# Refining a minibinder against an antibiotic biosynthesis monooxygenase

The target was an antibiotic biosynthesis monooxygenase from Actinomycetes, and the binder was a helical minibinder of 66 residues.

Target sequence: MFAVTRLRVPEDDVPAFTAAVDALLAALAARPGHRGGDVGRCVDDPALWALVTRWDGVGAYRRALSAAEVKIAGAPVWVHALDEPGVYDPI

Starting binder: NEEEEEEEEEALRLYPDFTPAERLAIRWQKRPSPANWRAAMRGKSRAEREEIFRRIVEKLKARLAQ

Structure prediction before any mutation:
């Protein structure tokens, strides 16, 4: 499965956001069932960002999100998240 | 639904010292969905959201130090 989180980040927050998302991706990568991850800035709207992570399954993703280290690293990232569904089963 | 009720009960057991707003944000972190986002974030300013997550981080770090 893969998870997509879109985020809206004000320009003033971008330096702190990029540091925080790097830490979050590292914390997620240490979790069982992690298959990869990436973060990107939208070309057509520079305030929009996308965090994409891949997992062995929804259970692995949810267990990773439950870890204290992931919650700590994720807090300054998730504050920017949009109200959107983000859990996908690949075809 | 039954799964949401189980998650709320677990959060109360695991985080009894968290405020209701902090528990909702923790639930959304664990299971991000539009419904959980709205429960945690709707109607809150950016500063209010940042403060909630800052307090969560403080409490989580304190638990890890034990």
């Amino acid at each position: 499965m893969f998870a997509v989180t879109r985020l809206r980040v004000p320009e003033d927050d971008v330096p702190a956001f990029t540091a925080a998302v790097d830490a979050l991706l590292a914390a997620l990568a240490a979790r069982p069932g992690h298959r990869g991850g990436d973060v990107g800035r939208c070309v057509d709207d520079p305030a929009l960002w996308a965090l994409v992570t891949r997992w062995d399954g929804v259970g692995a993703y949810r267990r990773a999100l439950s870890a204290a280290e992931v919650k700590i690293a994720g807090a300054p990232v998730w504050v920017h998240a949009l109200d959107e569904p983000g859990v996908y089963d690949p075809i | 639904n039954e799964e949401e009720e189980e998650e709320e009960e677990e959060a109360l057991r695991l985080y009894p010292d968290f405020t209701p707003a902090e528990r909702l944000a923790i639930r959304w972190q664990k299971r991000p969905s539009p419904a959980n986002w709205r429960a945690a974030m709707r109607g809150k300013s950016r500063a209010e959201r940042e403060e909630i997550f800052r307090r969560i981080v403080e409490k989580l770090k304190a638990r890890l130090a034990q």

The site covered a largely helical stretch of the target from Y61 to H80, the following loop from A81 to P85, and nearby P10 and D13. All structures and changes in binding described here were computed, not measured. Each candidate was built on the running best and compared with it, and every change refers to a binder residue.

## 1. R31->Y + R49->Q + L64->E

The triple mutant showed diminished predicted binding and was dropped. Loop residue R31 had lain against target R62, while in helix 4, R49 had grazed target V79 and L64 had covered target A68. The candidate could not be placed reliably on the target, and no single change could be blamed.

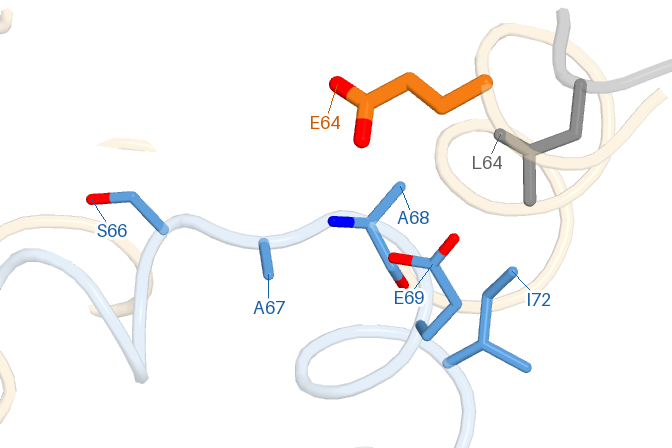
L64->E laid onto the earlier design's pose near target A68, E69 and I72, with the old side chain gray, the new one orange and target residues blue. Only one of the repeated predictions is pictured each time, with dashes for its possible hydrogen bonds; only those that persist from model to model count as bonds in the text.

## 2. K30->S

The K30->S variant, set against the running best, was a far stronger predicted binder and replaced it. In helix 2, lysine had rested on target S66. Serine instead hydrogen-bonded to target K71, as did the backbone of binder I26. Removing a positive charge near that lysine probably helped too.

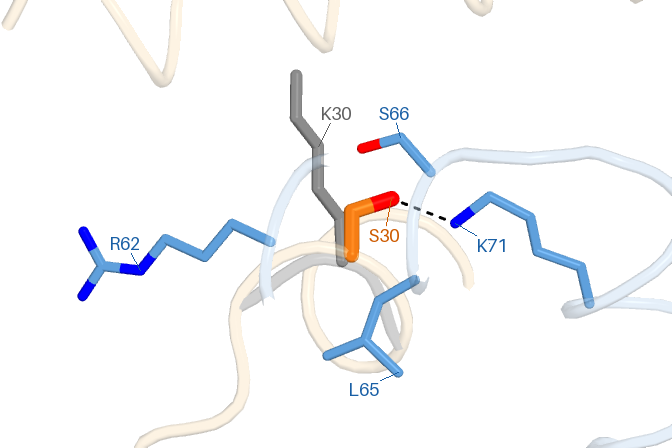
K30->S near target S66 and K71.

## 3. P32->L

As a result of P32->L, predicted affinity decreased. The loop proline had touched target L65. Leucine reached both L65 and target W78, but binder W37 lost contact with target L82. Proline's rigid ring may have mattered more than extra reach.

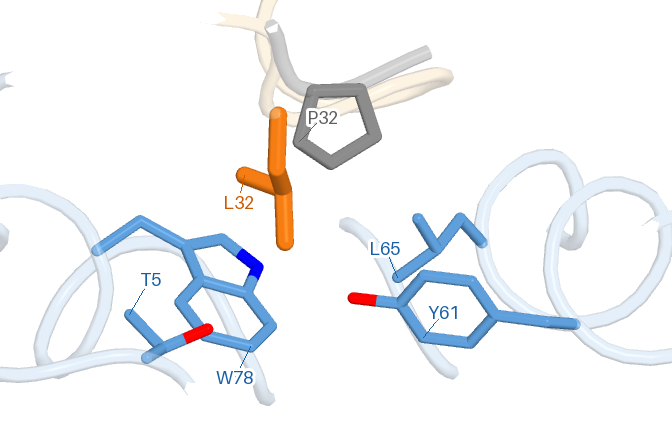
P32->L among target Y61, L65 and W78.

## 4. L60->K

With L60->K in place, the modelled binder fell far below the running best. In helix 4, leucine had nestled against target K71 and I72, whereas the variant had no dependable bound structure. A positive charge was probably ill suited to this nonpolar contact beside a target lysine.

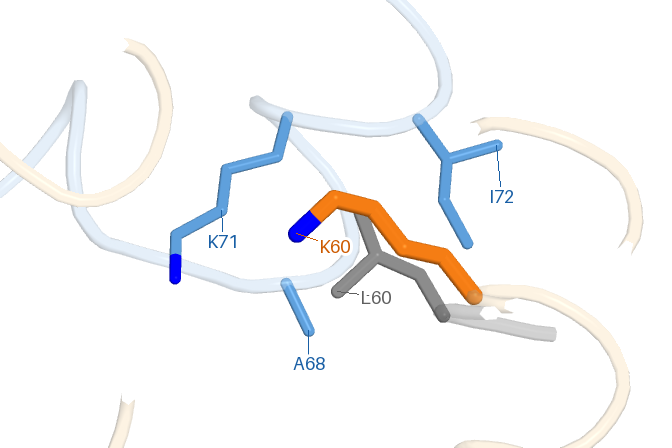
L60->K near target A68, K71 and I72.

## 5. W37->Y

The W37->Y mutant preserved predicted binding and was not adopted. Tyrosine kept this helix 3 position's contacts with target L82 and D83 but lost tryptophan's hydrogen bond to the backbone of target A81. An aromatic ring apparently sufficed.

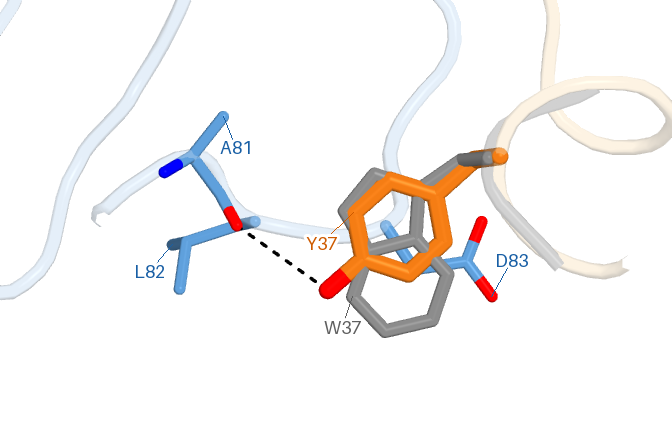
W37->Y beside target A81, L82 and D83.

## 6. E50->V

The E50->V variant was predicted to bind about as well as the running best, which stayed. In helix 4, glutamate had leaned on target V79, close to the like charge of target D13. Valine removed that charge but only brushed V79, so the effects may have cancelled.

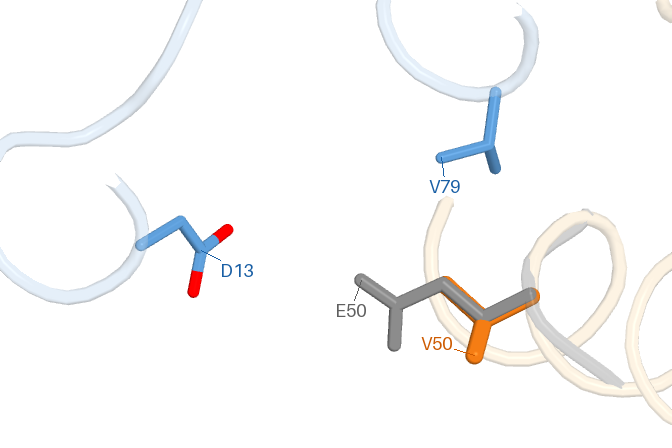
E50->V near target D13 and V79.

## 7. Q29->M

After Q29->M, predicted affinity increased, and the change was carried forward. In helix 2, glutamine had touched target K71 and W78 and hydrogen-bonded to the K71 backbone. Methionine lay against target A75 and W78, and binder F53 also reached W78. Better nonpolar packing plausibly outweighed the lost polar contacts, which included the salt bridge from binder R46 to target D13.

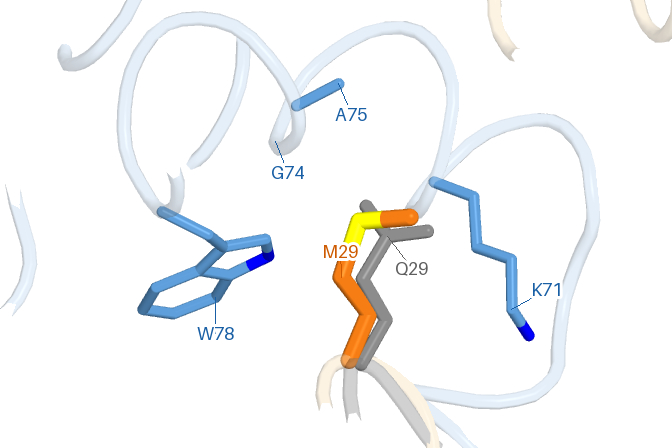
Q29->M among target K71, A75 and W78.

## 8. R46->L

Carrying R46->L, the binder was predicted to match the running best, so the change was set aside. In helix 4, arginine had touched target P10 and hydrogen-bonded to target H80 and the backbone of target R8. Leucine simply rested against P10 and H80, suggesting that those hydrogen bonds were dispensable.

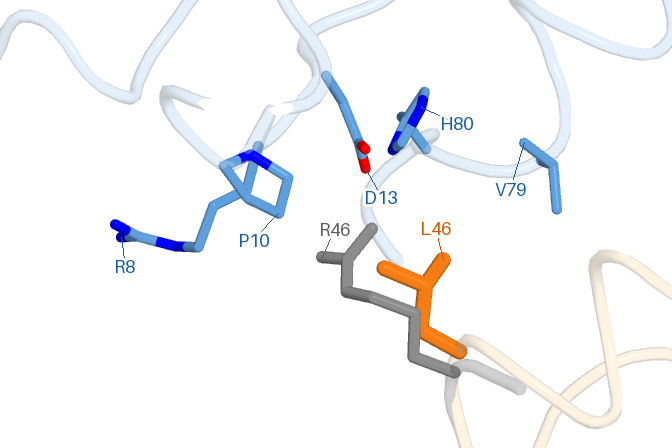
R46->L near target R8, P10 and H80.

## 9. I26->K

The I26->K mutant had diminished predicted binding. Both side chains touched target K71 from helix 2, but lysine brought a like charge to it, a likely source of repulsion. Elsewhere, binder R38 lost its salt bridge to target D83, while binder R46 regained one to target D13.

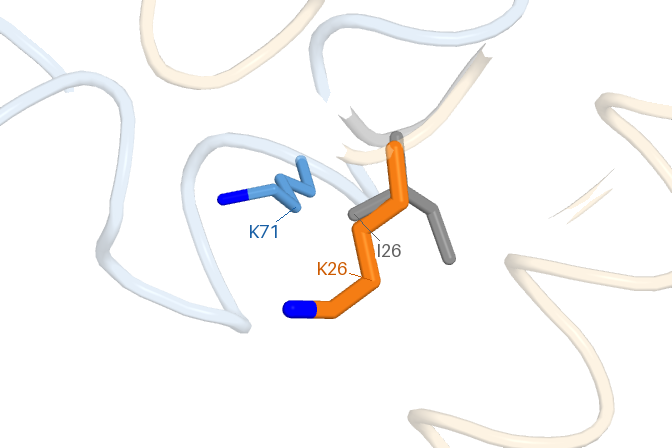
I26->K beside target K71.

## 10. R31->N

The R31->N variant was an equivalent predicted binder and was not kept. Arginine had placed its positive charge against target R62, whereas asparagine formed a hydrogen bond with it. The contacts did not explain why this friendlier pairing brought no gain.

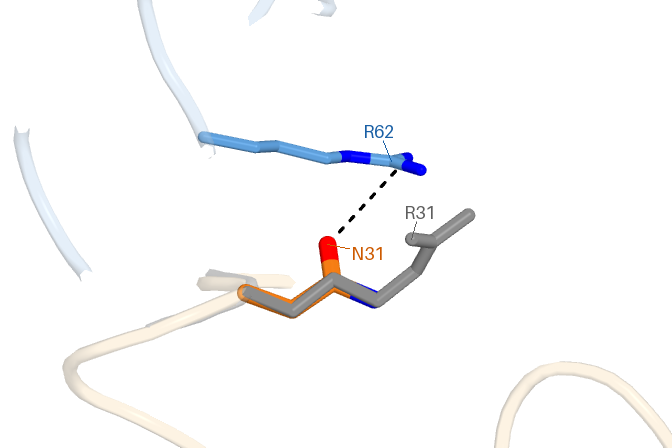
R31->N beside target R62.

## 11. R46->D

Following R46->D, predicted affinity held, and the running best stood. Aspartate gave up arginine's contacts with target R8, P10 and H80 and made no lasting ones of its own. This position seemed to contribute little.

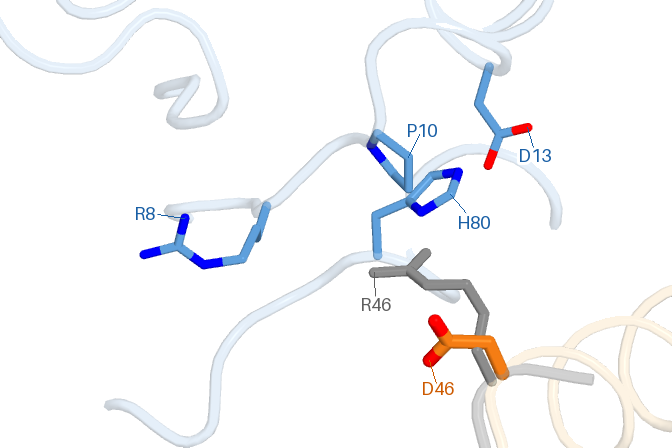
R46->D near target R8, P10, D13 and H80.

## 12. R31->E

With R31->E in place, the modelled binder drew level with the running best and did not replace it. Glutamate turned the like-charge pairing with target R62 into a salt bridge. Since arginine, asparagine and glutamate fared alike, water may have screened the charges here.

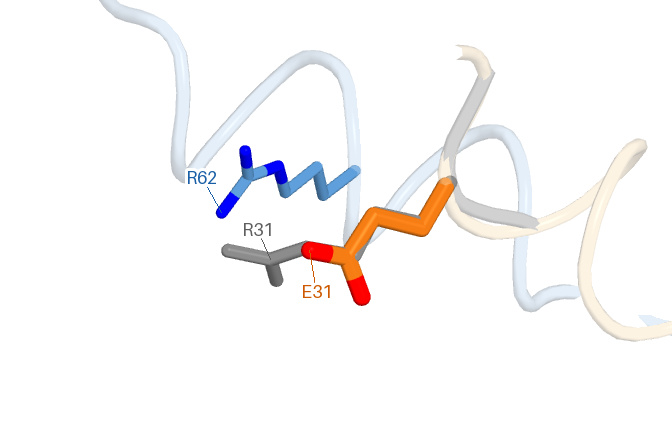
R31->E beside target R62.

## 13. P32->A

In the P32->A mutant, predicted binding was greatly diminished. Proline had sat against target L65, but alanine only skimmed L65 and target Y61. Binder W37 also lost its hold on target A81 and L82. With both a larger and a smaller replacement faring worse, proline probably shaped the loop that positions helix 3.

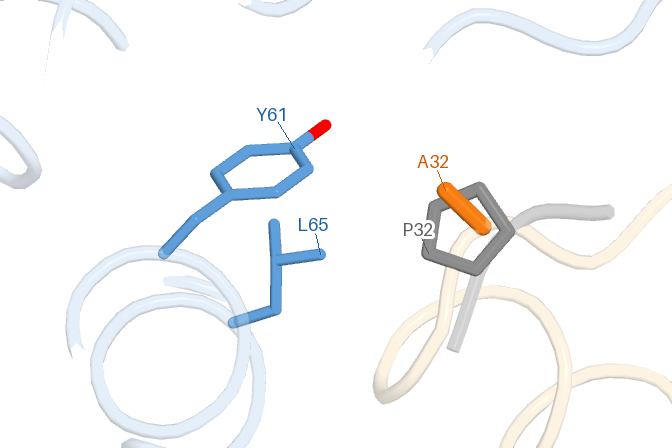
P32->A near target Y61 and L65.

## 14. W28->F + S30->E + R46->L

This variant, set against the running best, was a stronger predicted binder, and all three changes were carried forward. In helix 2, phenylalanine kept tryptophan's contact with target A81 but not with target W78. Glutamate replaced serine's hydrogen bond to target K71 with a salt bridge and also touched target S66. Leucine again traded arginine's hydrogen bonds for packing against target P10 and H80.

R46->L alone had been neutral, which pointed toward the helix 2 changes. The salt bridge was a plausible contributor, but neither change was tested separately.

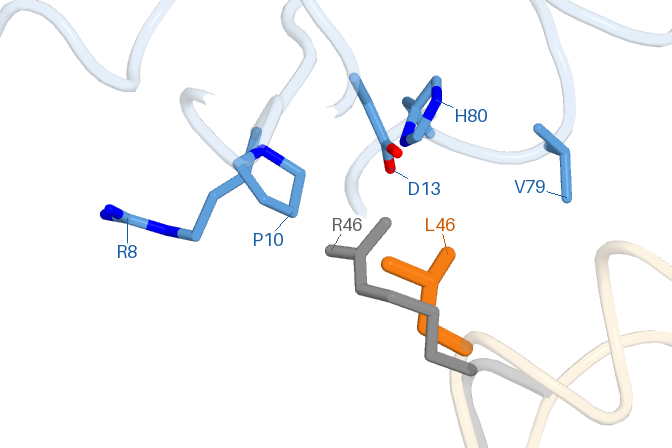
R46->L, one of the three changes, near target P10, V79 and H80.

## 15. K61->R

With K61->R, predicted affinity held, and lysine was retained. Both residues lay against target I72 from helix 4, presumably through the nonpolar stem that each carries.

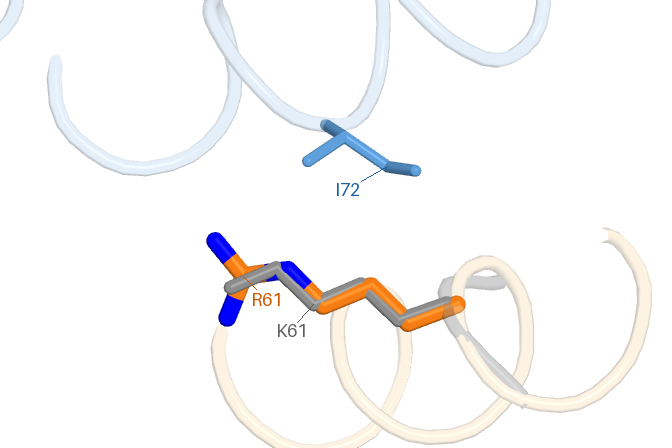
K61->R beside target I72.

## 16. L46->F

Bearing L46->F, the binder was predicted to match the running best, and leucine stayed. Phenylalanine kept the contact with target H80 and exchanged target P10 for V79, while binder M41 lost touch with V79. The larger ring apparently only redistributed the packing.

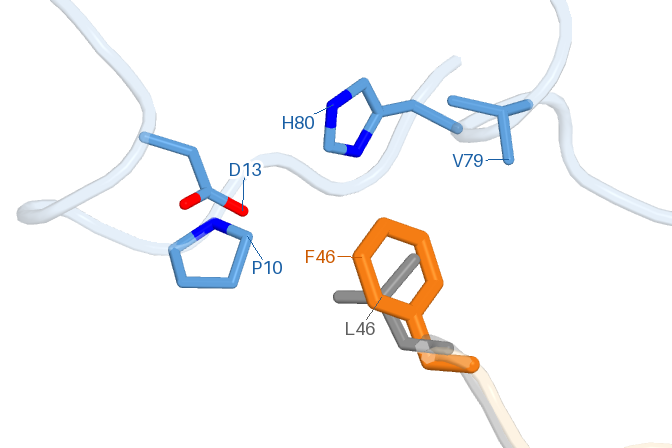
L46->F among target P10, V79 and H80.

## The resulting design

Candidate 14 was the best overall. It differed from the start by W28->F + Q29->M + K30->E + R46->L and was predicted to bind far better, with a confidently modelled interface.

Final binder: NEEEEEEEEEALRLYPDFTPAERLAIRFMERPSPANWRAAMRGKSLAEREEIFRRIVEKLKARLAQ

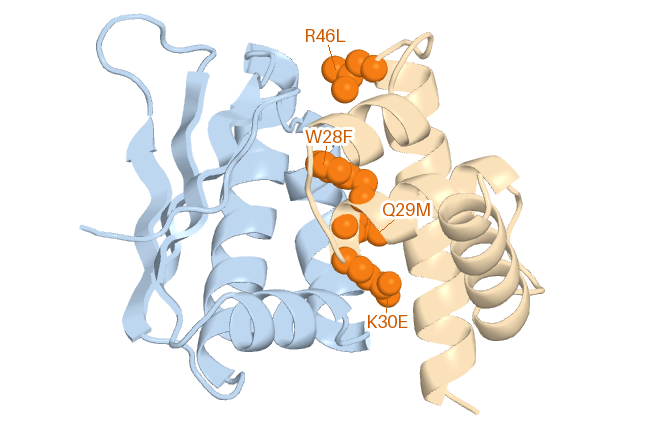
The final complex, with the target pale blue, the binder pale orange and side chains that differ from the start as orange spheres.

## What this target wants from a binder

The predictions favored nonpolar side chains along the target's helical face: methionine at binder position 29 against target A75 and W78, and leucine at 60 against target K71 and I72. Binder F53 and V57 extended this surface, though neither was varied. Proline was preferred at binder position 32, against target L65, and either tryptophan or tyrosine served at 37, against target L82 and D83.

Near target K71, the predictions favored a hydrogen-bonding or acidic partner, namely serine or glutamate at binder position 30. Binder positions 31, 46, 50 and 61 tolerated every single change tried, even when a salt bridge or hydrogen bond came or went. The main things to avoid, by these predictions, were replacing binder P32 and placing lysine at binder position 26, 30 or 60, near the target's own K71.